# Mutating a minibinder against a putative pre-16S rRNA nuclease

The target is a putative pre-16S rRNA nuclease from Pseudomonadota.

Target sequence: MPEPAGTLLGIDFGLRTVGLAVGHHLTGSARPLEPIRYRDTDSLMEQLDDVLSQWRPALLVIGLPLGGDGDESDMSRRVRDFASRLAKRHDAIDIRFHDERLTSHAAAEHHASRRQQGRAKRRDAERLDSVAASLILESWMGEHP

Starting binder sequence: SSEAKIKFYKDLADFVEAPLRKIKEELKGKLSKKEMKEFNRVANDWLLDFLEWVLKEIKKEEKKIAKAKQ

This is the structural model for those sequences.
């Protein structure tokens, strides 16, 4: 069955938390969703199944944390592995990467800060993961009107 | 029927998008860049709330169809 046109989901993949945002092409704007906390890939995929069932997005935009010269990083390889697993699980949904160097300075700073933070501050950073997802999605929509 | 209700909700979602696009075009040139950005943010909140409701209603009807096939 056709899905509502123009709805998109932004994803900020992290090793313990995935930030999420939903947006729409008509507005070029995105809204943060509750992030997913997970301990293993199966539990992450099950929680993503629920989010995808709820919003039925036509397109997923996943942030890709490339290195300074555009080279792959350890994290960007993990993002590609995540996307591959997701694509096999949900083969009808289009998945696009967005180079995080093209995203606003705030999203890039959040990612850099999160990699430096200790465990005690992780919960504050998790609330910002979905804000980062919304900035990734808005940047992508700004480049694809 | 549930199939008819699903079609109604899908048509309703499509029906709402055209006026929103027209409103944005009419406001273009009348609002500053800052004002247009705020309009888009507010419109997005409303649109996503509306679409979430539409999808919820479609899911209810799809469940009825699936149960009837058992």
């Amino acid at each position: 069955m056709p899905e509502p046109a123009g709805t998109l989901l932004g994803i900020d993949f992290g090793l313990r938390t995935v930030g999420l945002a939903v947006g729409h092409h008509l507005t070029g704007s995105a809204r943060p969703l509750e992030p997913i906390r997970y301990r293993d890939t199966d539990s992450l995929m099950e929680q993503l199944d629920d989010v995808l069932s709820q919003w039925r997005p036509a397109l997923l935009v996943i942030g890709l944390p490339l290195g300074g010269d555009g080279d792959e990083s350890d994290m960007s390889r993990r993002v590609r592995d995540f996307a591959s697993r997701l694509a096999k699980r949900h083969d009808a949904i289009d998945i696009r990467f967005h180079d995080e160097r093209l995203t606003s300075h705030a999203a890039a700073e959040h990612h850099a800060s999160r990699r430096q933070q200790g465990r005690a501050k992780r919960r504050d950073a998790e609330r910002l993961d979905s804000v980062a997802a919304s900035l990734i999605l808005e940047s992508w929509m700004g480049e694809h009107p | 029927s549930s199939e008819a209700k699903i079609k109604f909700y899908k048509d309703l979602a499509d029906f709402v998008e055209a006026p929103l696009r027209k409103i944005k075009e009419e406001l273009k040139g009348k609002l500053s860049k800052k004002e247009m950005k705020e309009f888009n943010r507010v419109a997005n909140d409303w649109l996503l709330d509306f679409l979430e409701w539409v999808l919820k209603e479609i899911k209810k009807e799809e469940k009825k169809i699936a149960k009837a096939k058992q």

Every structure and outcome here reflects how a computational model sees the interface, and none has been measured in a laboratory.

1. In the binder's second helix, A43 grazes target T27, L51 lightly touches target P4, T7 and H24, and E62 forms a salt bridge with target R56. What do A43E, L51H and E62F do together? Prediction: The mutant ranks far lower than the starting design, with no reliable placement on the target. Losing the salt bridge or adding polar groups to the interface could be responsible.

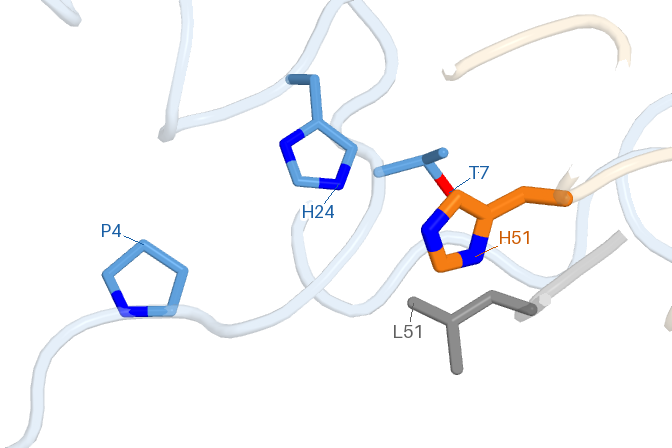
L51H near target P4, T7 and H24, with the old side chain in gray, the new one in orange and target residues in blue. The close-ups each come from a single predicted structure, whose polar contacts are dashed; the discussion ignores those that don't recur across predictions.

2. Binder K59, late in the second helix, hydrogen-bonds to target S53. How does K59R fare? Prediction: The mutation is neutral and is not kept. Arginine bonds to the backbone of target S53, so one long, positive hydrogen-bond donor seems to stand in for another.

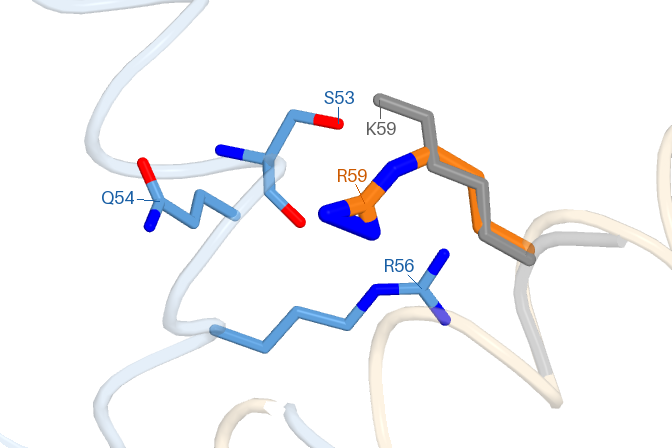
K59R beside target S53, Q54 and R56.

3. In the binder's second helix, L47 rests against target H24, while E52 hydrogen-bonds to target Q54 and contacts target W55. What follows from L47T with E52P? Prediction: The pair is strongly deleterious, leaving the binding mode uncertain. Proline may disrupt the helix, and threonine offers less nonpolar surface than leucine.

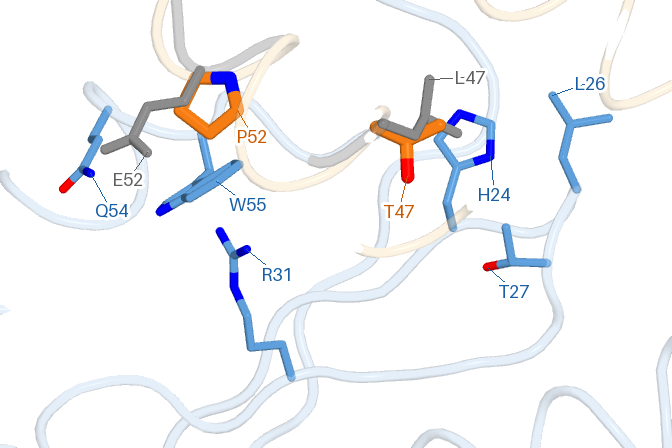
L47T and E52P overlaid on the earlier pose, with target H24, L26, T27, R31, Q54 and W55.

4. What happens with L47K alone, which replaces the binder leucine lying against target H24? Prediction: This mutant scores far below the starting design and cannot be docked with confidence. The contact probably suits a nonpolar side chain, since partly burying a charge is costly.

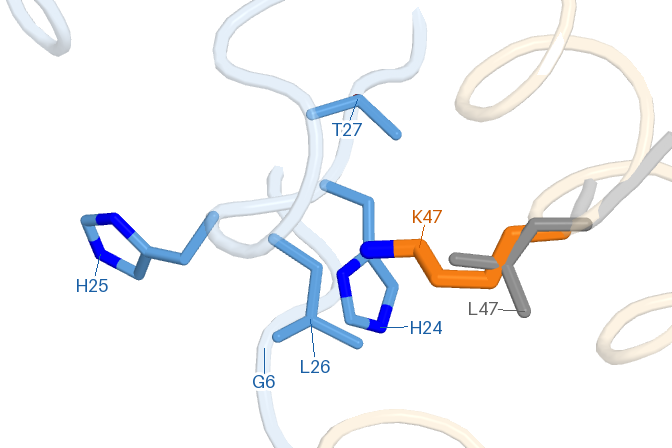
L47K overlaid on the earlier pose, with target G6, H24, H25, L26 and T27.

5. Binder E17 and R21, in the first helix, both contact target L26, and binder L55, in the second, lies against target P4, W55 and R56. How do E17H, R21L and L55M compare? Prediction: The mutant is expected to bind far worse. No dependable complex emerges, so contacts cannot show which mutation is responsible.

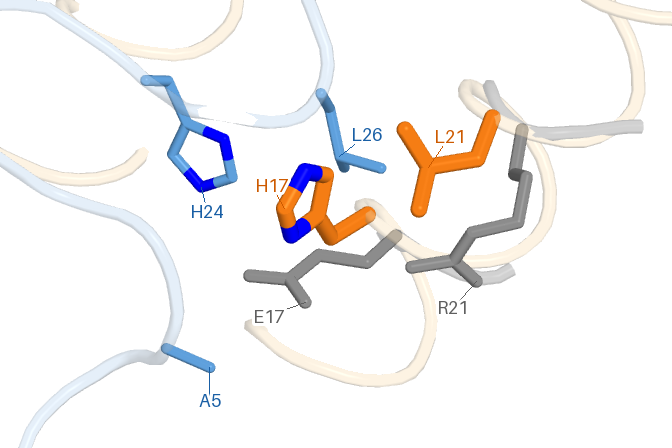
E17H and R21L superimposed on the earlier pose, near target A5, H24 and L26.

6. Binder D49, midway along the second helix, makes a salt bridge with target R31. What is the effect of D49G? Prediction: It ranks far lower, and the binder's position becomes uncertain. Glycine removes the charge and tends to loosen helices, and either could explain the drop.

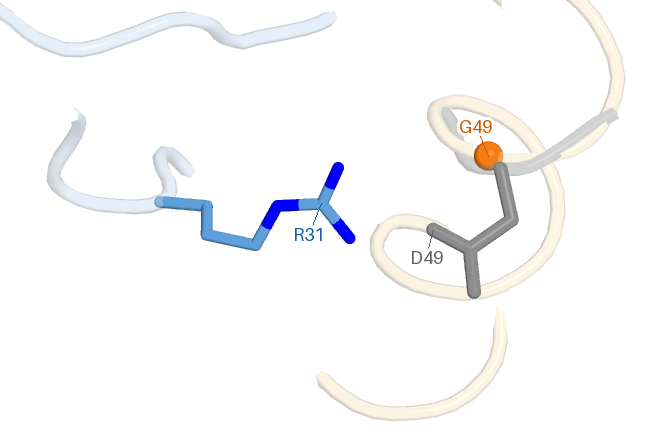
D49G overlaid on the earlier pose, opposite target R31.

7. Binder A43 only brushes target T27. How does A43P fare? Prediction: The mutation is strongly deleterious, with no convincing bound arrangement. Because alanine makes so little contact, the likelier cause is proline distorting the second helix, as it lacks the backbone hydrogen-bond donor a helix uses.

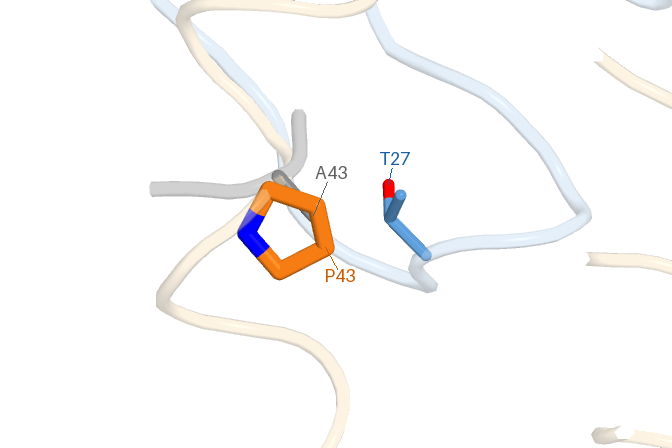
A43P next to target T27.

8. Binder E17 leans on target L26. What does E17D do by itself? Prediction: It scores below the starting design. Aspartate still contacts target L26 and has the same charge, so the contacts offer no clear explanation. Its shorter reach or weaker preference for helices may matter.

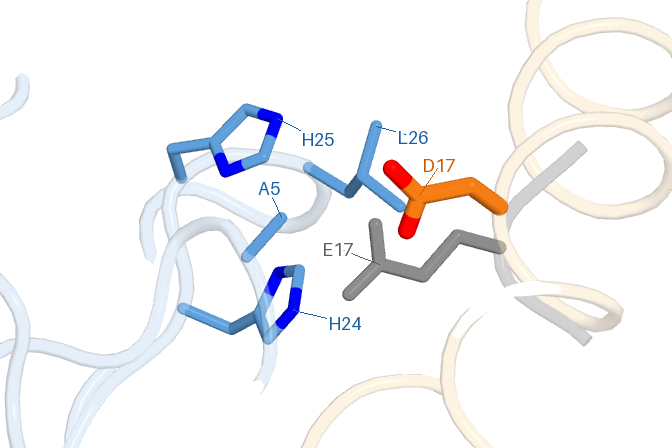
E17D with the old binder laid onto the new pose, near target A5, H24, H25 and L26.

9. Along the binder's first helix, K10 touches target M1, R21 touches target L26, and K24 hydrogen-bonds to that leucine's backbone. What comes of K10L, R21M and K24N? Prediction: The set is neutral, and the starting design remains the best design so far. Binder L10 has no lasting target contact, M21 still meets target L26, and N24 only skims it. The lost contacts appear dispensable, unless the mutations offset one another.

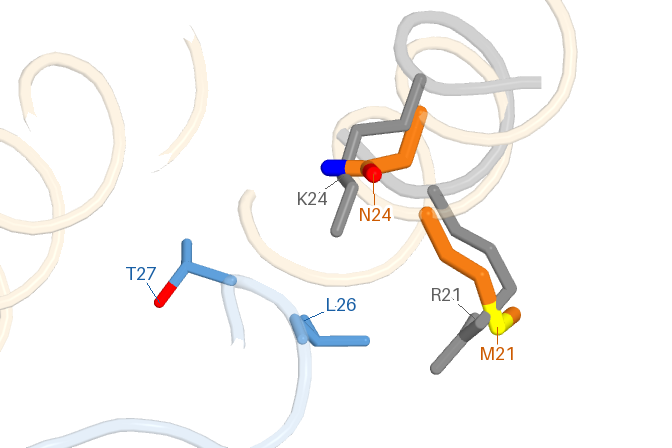
R21M and K24N beside target L26 and T27.

10. Binder N44, in the second helix, sits against target T27 and S29, hydrogen-bonding to the former and to the backbone of the latter. What does N44T do? Prediction: It is beneficial and is carried forward. Threonine keeps these hydrogen bonds and the packing against target S29, while binder A43 now settles against target T27. The compact side chain may allow a closer fit.

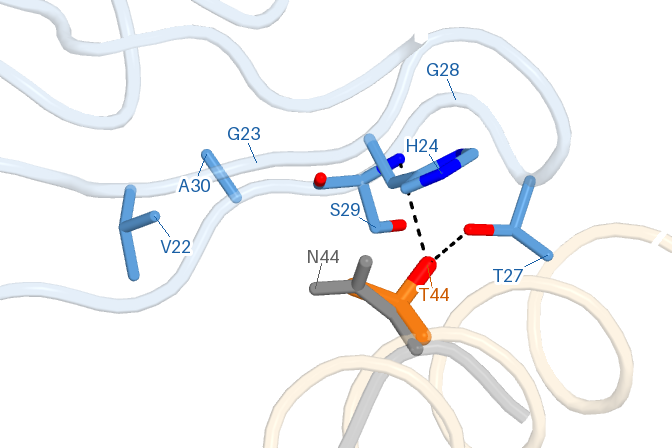
N44T among target V22, G23, H24, T27, G28, S29 and A30.

11. In the binder's second helix, N40 contacts target T27, and L48 nestles among target V22, G23, R31 and W55. How does N40H with L48Q fare? Prediction: The mutant ranks far lower than the best design so far and has no well-defined place on the target. A polar amide in the largely nonpolar site around binder position 48 is a plausible cause, though N40H may contribute.

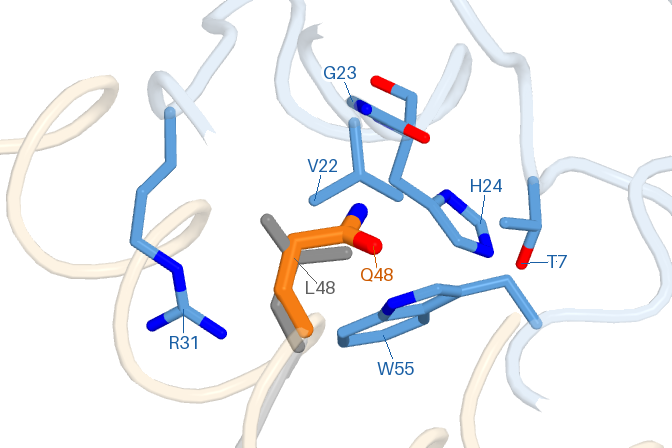
L48Q overlaid on the earlier pose, with target T7, V22, G23, H24, R31 and W55.

12. Binder E17 now contacts target H24 and L26, hydrogen-bonding to the histidine. Binder L55 lies on target W55 and R56, and binder K59 bonds to target S53. What do E17D, L55W and K59Y do? Prediction: The mutant is modelled to bind worse. Aspartate and tyrosine make only glancing contacts without those hydrogen bonds, and the new tryptophan rests on target R56 alone. E17D, deleterious by itself earlier, may account for some of the decline.

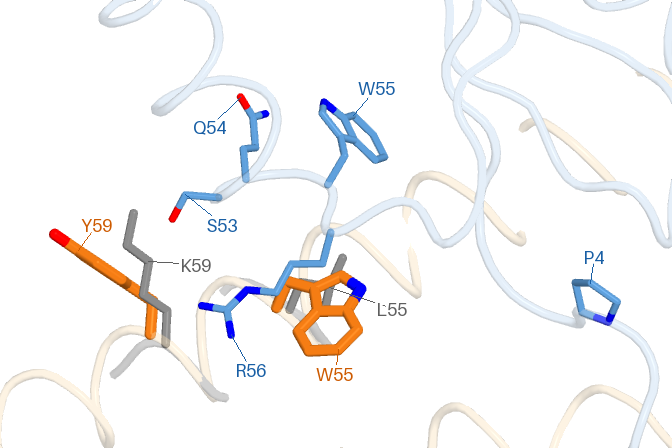
Binder mutations L55W and K59Y near target P4, S53, Q54, W55 and R56.

13. Binder L51 grazes target T7 and H24, while its neighbor E52 hydrogen-bonds to target Q54 and contacts target W55. What follows from L51T with E52Q? Prediction: The mutant ranks higher, and both mutations join N44T. Threonine only brushes target T7, whereas glutamine keeps the glutamate's contacts and adds a bond to the backbone of target Q54, plausibly because an amide can donate hydrogen bonds. Elsewhere, binder D45 regains a starting salt bridge with target R31, binder K59 shifts its bond to the backbone of target S53 and meets target R56, and binder A43 loses its packing on target T27. Neither mutation can be credited alone.

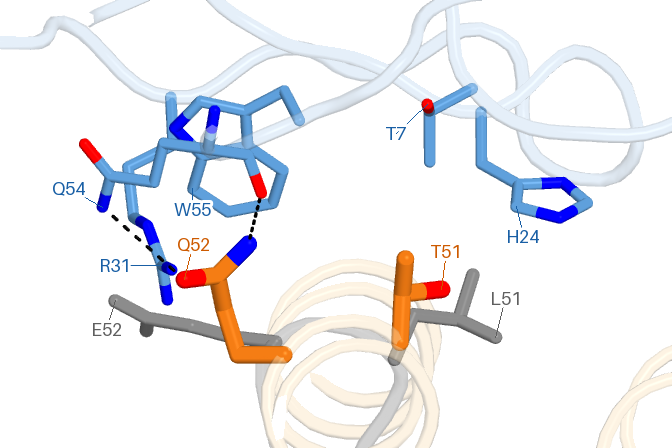
L51T and E52Q with target T7, H24, R31, Q54 and W55.

14. Binder E17 now touches target A5, H24 and L26 and hydrogen-bonds to target H25. Binder L20, also in the first helix, meets target L26, and binder D45, in the second, pairs with target R31. How do E17Q, L20I and D45Q fare? Prediction: They score below the best design so far. Binder Q17 bonds to the backbone of target A5, I20 still meets target L26, and binder A13 gains contact with target P4, but Q45 scarcely reaches target R31. The lost salt bridge may outweigh the gains.

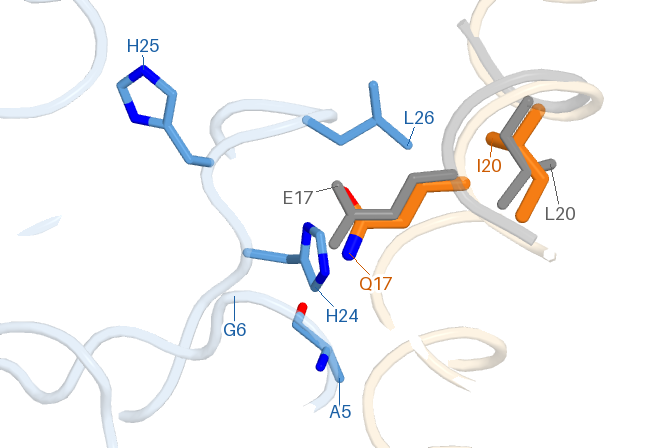
E17Q and L20I near target A5, G6, H24, H25 and L26.

15. Binder R21 contacts target L26, binder L48 sits among target V22, G23, R31 and W55, and binder L55 lies on target W55 and R56. What is the effect of R21V, L48H and L55Q? Prediction: The combination is strongly deleterious and yields no trustworthy complex. Replacing both leucines with more polar residues probably undermines the hydrophobic face of the second helix, although R21V could also matter.

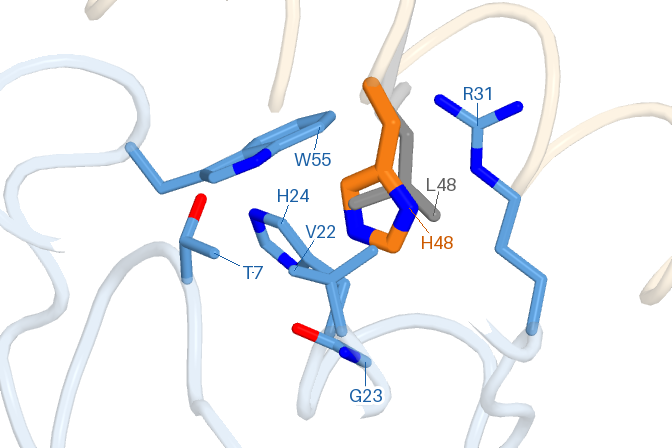
L48H among target T7, V22, G23, H24, R31 and W55.

16. Binder E17 contacts target A5, H24, H25 and L26, binder P19 sits in the first helix without a persistent target contact, and binder T51 brushes target T7. What do E17V, P19G and T51Y do? Prediction: The mutant scores above the best design so far, and all three mutations are kept. Tyrosine lies against target G6, T7 and H24 and hydrogen-bonds to the histidine. Valine retains only the contact with target H24, glycine stays clear of the target, and binder D45 adds a backbone hydrogen bond with target R31. The aromatic ring may fill space that threonine leaves open, and removing proline may relax the helix, but these effects are not separated.

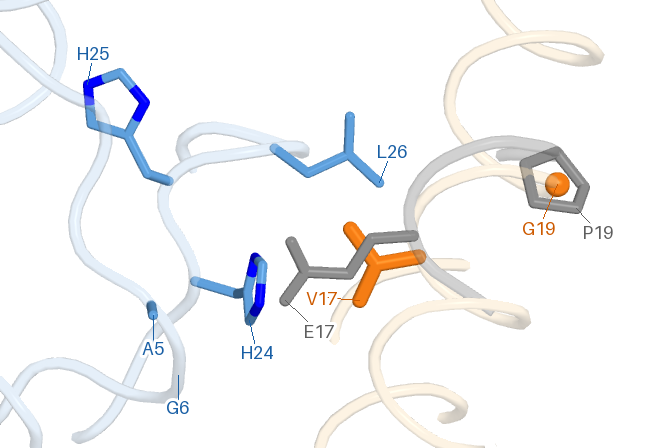
E17V and P19G with target A5, G6, H24, H25 and L26.

17. Binder L20 rests on target L26. How does L20R fare? Prediction: It is expected to bind far worse, and the binder can no longer be placed reliably. A charged guanidinium group probably suits this leucine-to-leucine contact poorly.

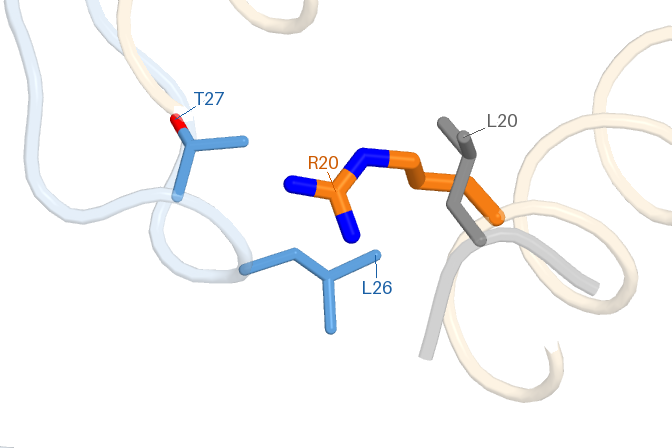
L20R beside target L26 and T27.

18. Binder L48 fits against target V22, G23, R31 and W55. What does L48M do? Prediction: It is neutral, and leucine is retained. Methionine trades contact with target R31 for target T7, binder T44 picks up target A30, and binder D45 loses its salt bridge. A flexible nonpolar chain of similar size appears to be tolerated.

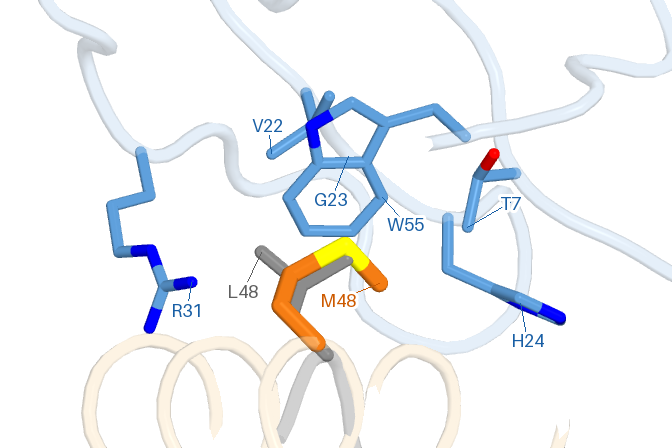
L48M among target T7, V22, G23, H24, R31 and W55.

19. What about L48F, at the same binder position facing target V22, G23, R31 and W55? Prediction: This mutant ranks lower and is not kept. Phenylalanine reaches target T7 and H24 but leaves target R31. Binder V17 loses target H24, binder D45 loses its salt bridge, and binder Y51 exchanges target T7 for target P4. The rigid, bulky ring seems to gain contacts at its neighbors' expense.

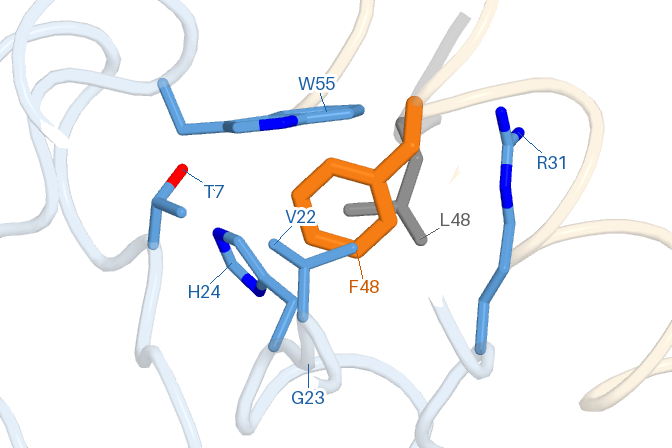
L48F among target T7, V22, G23, H24, R31 and W55.

The best design overall is mutant 16, which differs from the start by E17V, P19G, N44T, L51Y and E52Q. It ranks far higher than the starting design, and its interface is predicted with confidence.

Final binder sequence: SSEAKIKFYKDLADFVVAGLRKIKEELKGKLSKKEMKEFNRVATDWLLDFYQWVLKEIKKEEKKIAKAKQ

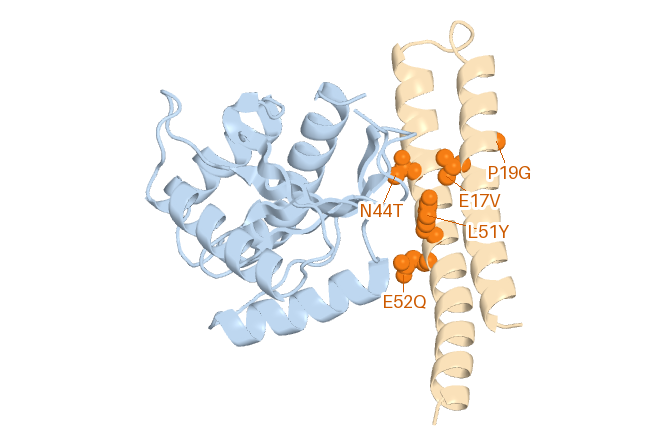
The final complex, with the target in pale blue, the binder in pale orange and side chains that differ from the start as orange spheres.

Against this target, the predictions favor a nonpolar center: binder L20 on target L26, L47 on target H24, L48 among target V22, G23, R31 and W55, and L55 on target W55 and R56. Binder position 48 does best with a medium-sized chain, leucine or methionine. The case for binder L55 rests only on combined mutations.

Around that center, they favor threonine at binder position 44, bonding to target T27, and acidic residues at 45 and 49, facing target R31. Tyrosine at 51 and valine at 17, both against target H24, and glutamine at 52, bonding to target Q54, belong to beneficial combinations but are untested alone. Binder position 59 accepts lysine or arginine, and positions 10, 21 and 24 tolerate at least one joint replacement.

The predictions disfavor positive charge at binder positions 20 and 47, aspartate at 17, phenylalanine and probably polar residues at 48, glycine at 49, and proline in the contacting stretch of the second helix.